Student: How does a binder grip a site where greasy helix and loop side chains lie beside charged ones? The target is the Asp23/Gls24 family envelope stress response protein from Dictyoglomus, and the binder is a nanobody, numbered sequentially along its chain.

Target: MKEELSYGSVNISKEVIAIIAGIAAQEIEGVAQVGESIASFVKLVSGIPIGRGLKVELIDKDVYIKIPVYVKQNVFFPDVARDIQTHVKEVVESMTGLNVREVNVIIKGVILGKKREEEKVK

Starting nanobody: EVQLVESGGGLVQPGGSLTLSCAASGFTFSYGMMAWYRQAPGKKRELVAGIMNSGRTGYADSVKGRFTISRDNAKNSVYLQMNSLRAEDTAVYYCAAIIFSSASGSWEQYWGQGTLVTVSS

Tutor: It has to cover the nonpolar surface without cutting charges off from water or a partner. Every verdict on binding here, like every structure, is computed rather than measured.

Student: Does I98S, in the nanobody's CDR3, weaken the interaction?

Tutor: Yes, the prediction is far worse. I98 rests against the target's A39 and F41, whereas the serine variant has no reliable bound structure. A small polar group probably leaves that patch poorly covered.

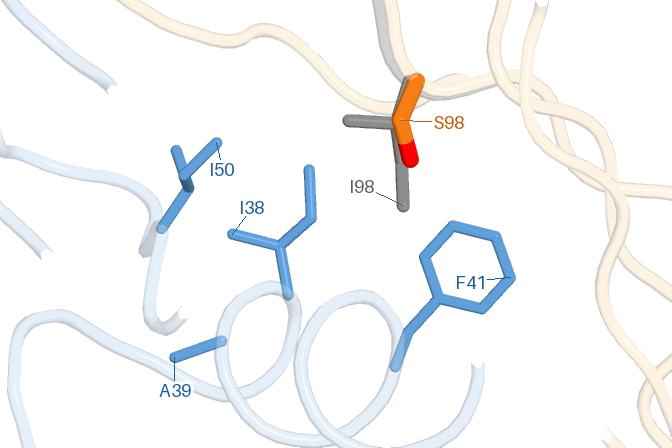
I98S near target I38, A39, F41 and I50, with the old side chain gray, the new one orange and target residues blue. In every panel, a dashed line is a polar contact in that particular model; some don't hold up in repeat predictions, and the text doesn't count them.

Student: Would G50M, in CDR2, outcompete the starting design?

Tutor: No, it is predicted to lose badly. The glycine only grazes target F41, and with methionine the complex becomes uncertain. There may be no room for a long side chain.

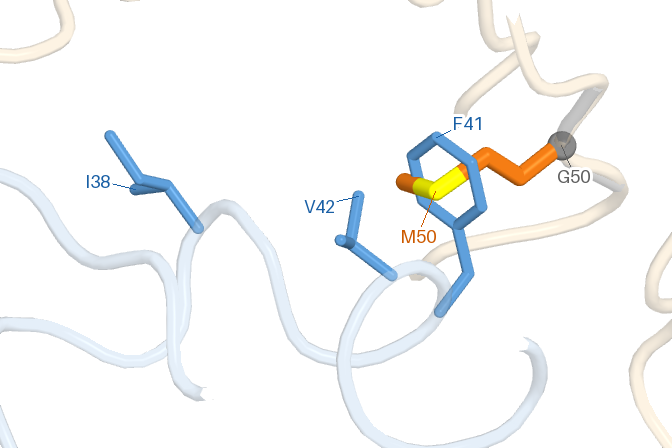
G50M overlaid on the earlier pose, with target I38, F41 and V42.

Student: How does the variant with W107L and Q109I, both in CDR3, bind by comparison?

Tutor: Much more weakly, as modelled, and in no dependable orientation. W107 lies against target A18, I19 and I50, and Q109 against target I38. Either substitution could be responsible. The starting design remains the current lead.

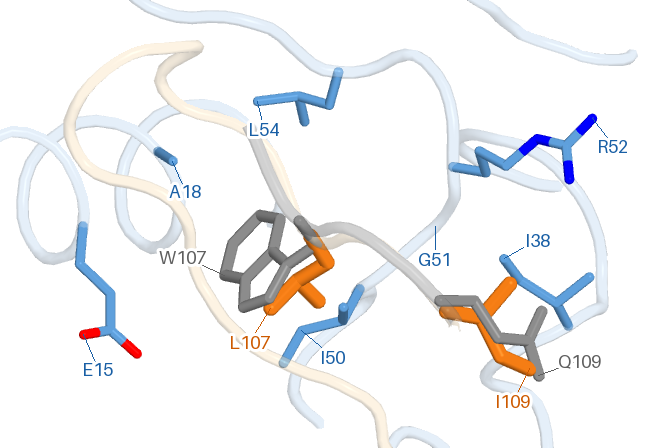
W107L and Q109I overlaid on the earlier pose, near target A18, I38 and I50.

Student: Does Q109E weaken the interaction?

Tutor: No, it is predicted to tighten. Glutamate keeps glutamine's contact with target I38 and adds a salt bridge to target R52. The two side chains are nearly the same shape, so charge is the likely benefit. This variant becomes the current lead.

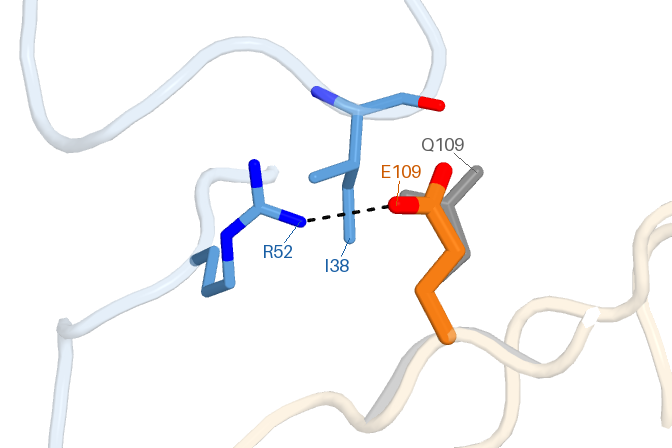
Q109E with target I38 and R52.

Student: Would adding G58F in CDR2 and S102E in CDR3 outcompete it?

Tutor: Yes, plausibly, by the prediction, and both are carried forward. Where glycine hardly reaches target F41 and V45, phenylalanine covers them and L44, a nonpolar helical surface. E102 retains serine's backbone hydrogen bond to target K14, packs against target S13 and K14, and hydrogen-bonds to the backbone of target K14 and E15. Carboxylates suit the start of a helix, although E15 brings a like charge close. Neither substitution can take the credit alone.

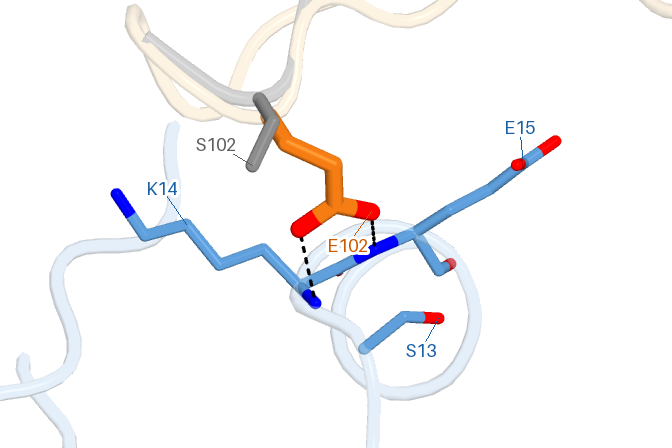
S102E with target S13, K14 and E15.

Student: Describe how W107Y binds compared with the current lead.

Tutor: Predicted binding is far weaker. Tryptophan here contacts target I19 and I50. Tyrosine keeps I50 and touches and hydrogen-bonds to target E15, but gives up I19, while the nanobody's E102 loses target S13. The polar contact apparently cannot replace the larger ring's packing.

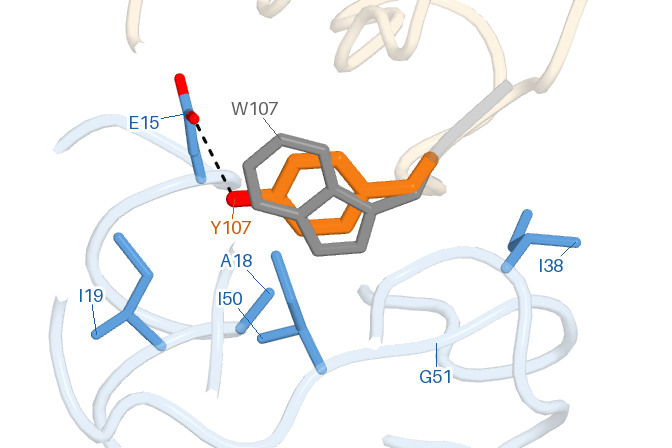
W107Y near target E15, I19 and I50.

Student: Does E102I loosen the interaction?

Tutor: Yes, greatly in the prediction, which offers no trustworthy complex. Isoleucine cannot make glutamate's side-chain hydrogen bonds to the backbone of target K14 and E15. Since serine is also accommodated, this spot seems to prefer a polar residue.

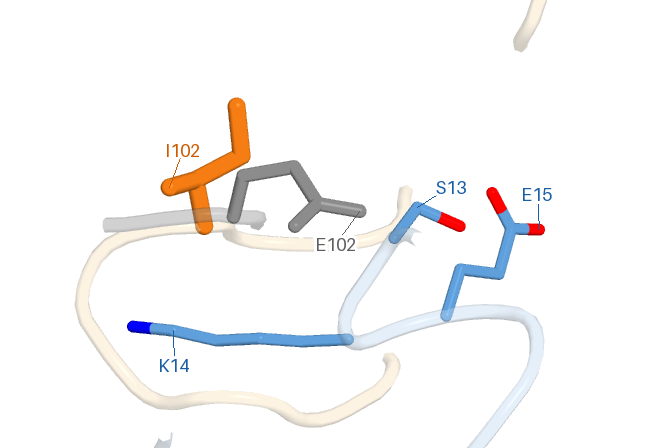
E102I overlaid on the earlier pose, with target S13, K14 and E15.

Student: Would E102A with E109Q outcompete the current lead?

Tutor: No, it is expected to lose heavily, and its placement is uncertain. The pair removes both the carboxylate that meets the target's K14 and E15 backbone and the charge paired with target R52. Their separate costs are unresolved here.

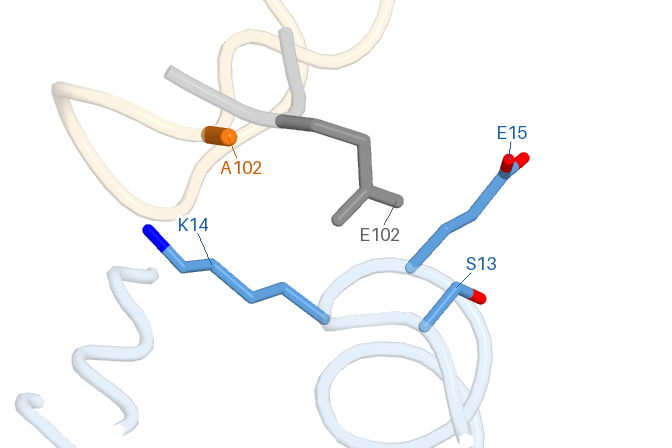
E102A overlaid on the earlier pose, with target S13, K14 and E15.

Student: How does the CDR3 variant with S106W and W107A compare?

Tutor: It is modelled as binding much more weakly, without a settled pose. S106 only brushes target L54 and K55, while W107 packs against target I19 and I50. A ring next door may fail to replace the lost one, or may itself get in the way.

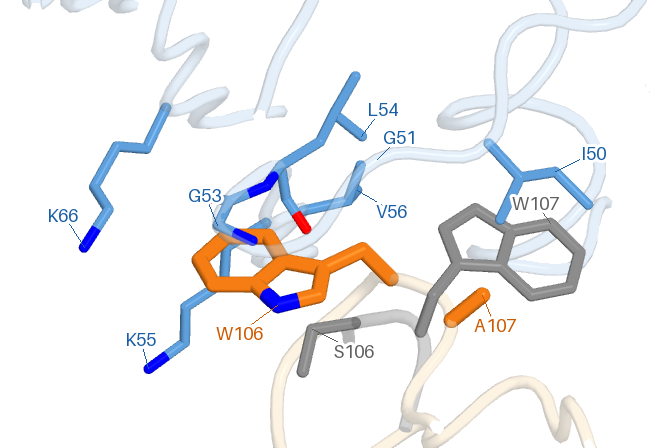
S106W and W107A overlaid on the earlier pose, near target I50, L54 and K55.

Student: Does I51F in CDR2, together with E109V, weaken the interaction?

Tutor: Yes, the computed loss is large, and the new contacts are unclear. The nanobody's I51 scarcely meets target F41, so a bulkier ring might disturb its own loop. Valine cannot keep E109's salt bridge to target R52. Either or both could matter.

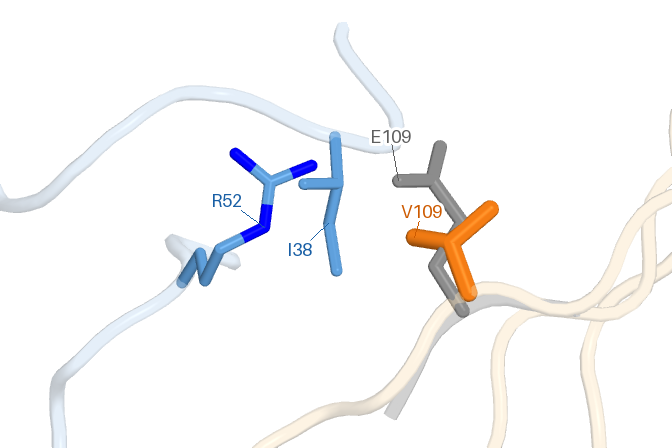
E109V overlaid on the earlier pose, with target I38 and R52.

Student: Would W107I beat the current lead for the target?

Tutor: No, it is predicted to fall far behind, with no convincing docked arrangement. Isoleucine is hydrophobic, but probably too short to span target I19 and I50 as tryptophan does.

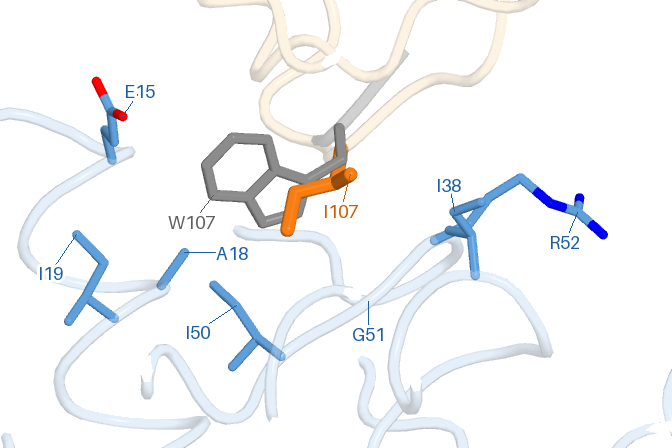
W107I near target A18, I19 and I50.

Student: And how does W107R bind by comparison?

Tutor: Far more weakly, according to the prediction, and again the geometry is uncertain. Arginine has length, but its charged tip seems a poor replacement for a broad ring against the target's isoleucines.

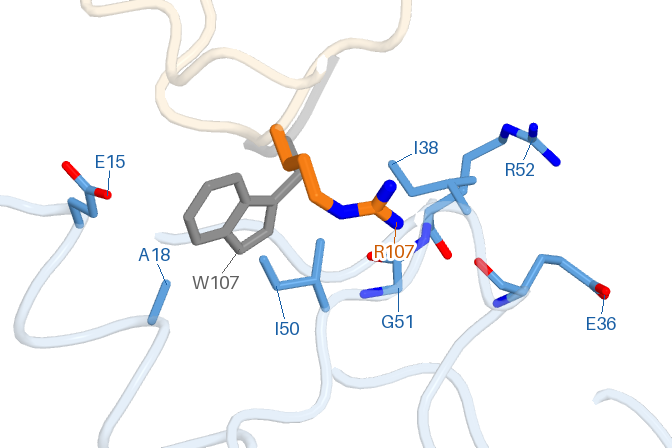
W107R overlaid on the earlier pose, near target E15, A18 and I50.

Student: Does I98E weaken the interaction?

Tutor: Yes, by a wide predicted margin. Isoleucine contacts target A39, whereas glutamate meets target I38. The nanobody's W107 gains target R52, but its M33, A35 and M52 lose target I50, F41 and V42, respectively. As with serine, polarity seems ill suited here, and the disturbance spreads across the interface.

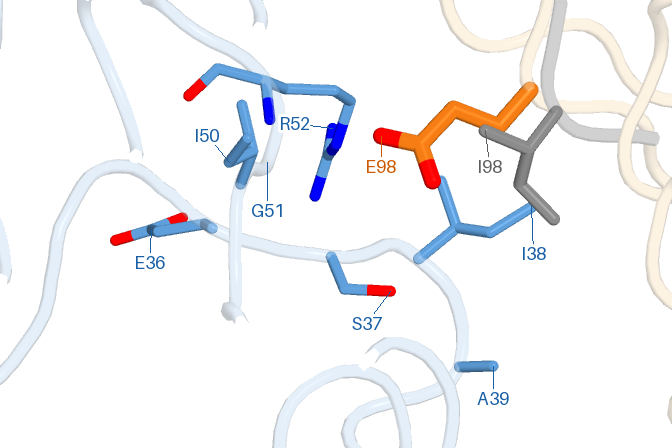
I98E near target I38, A39, I50 and R52.

Student: Would M33H, in CDR1, outcompete the current lead?

Tutor: Yes, the prediction suggests it would, and the substitution is kept. Methionine touches target V42 and I50; histidine keeps only V42, while the nanobody's M52 gains target S46. Neighbors may settle more comfortably, but the contacts do not clearly explain the gain.

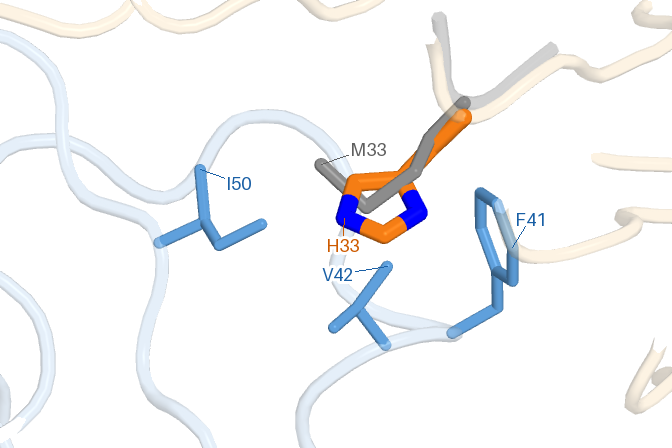
M33H with target F41, V42 and I50.

Student: Describe how W107L alone binds compared with this lead.

Tutor: Its modelled binding is much weaker. Tryptophan now reaches target A18, I19, I50 and L54, while leucine meets only target I50 and G51. The nanobody's I98 and E109 lose their packing against target A39 and I38. New contacts from its H33 to target F41 and its S106 to target K55 do not compensate. Leucine probably underfills the space.

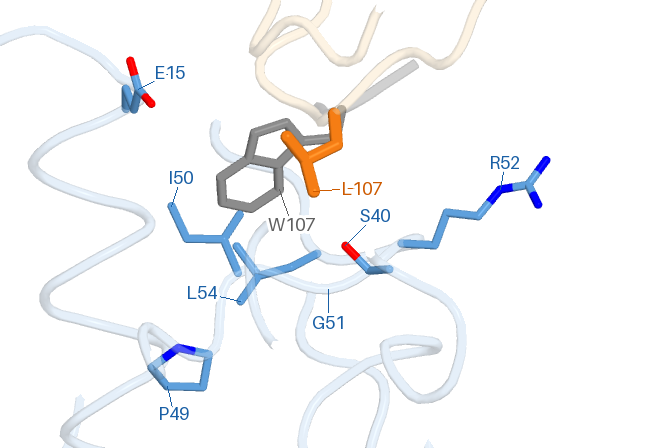
W107L near target I50, G51 and L54.

Student: Which variant ranks best overall?

Tutor: The one carrying M33H, G58F, S102E and Q109E. It is predicted to bind far better than the start, with a confidently modelled interface.

Final nanobody: EVQLVESGGGLVQPGGSLTLSCAASGFTFSYGHMAWYRQAPGKKRELVAGIMNSGRTFYADSVKGRFTISRDNAKNSVYLQMNSLRAEDTAVYYCAAIIFSEASGSWEEYWGQGTLVTVSS

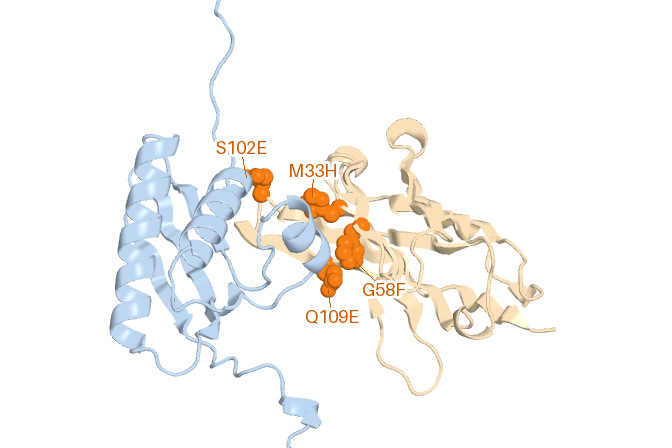
The final complex, with the target pale blue, the nanobody pale orange and side chains that differ from the start as orange spheres.

Student: So what does this target want from a binder?

Tutor: The predictions favor broad nonpolar coverage with well-placed carboxylates. On the nanobody, that means tryptophan at 107 against target A18, I19, I50 and L54, isoleucine at 98 against target A39, and glutamate at 109 paired with target R52. Histidine is preferred to methionine at 33. Phenylalanine at 58, over target F41, L44 and V45, and glutamate at 102, by the target's K14 and E15 backbone, are favored as a pair. The predictions argue against a smaller or charged residue at 107, a polar one at 98, a long side chain at nanobody position 50, and a nonpolar one at 102.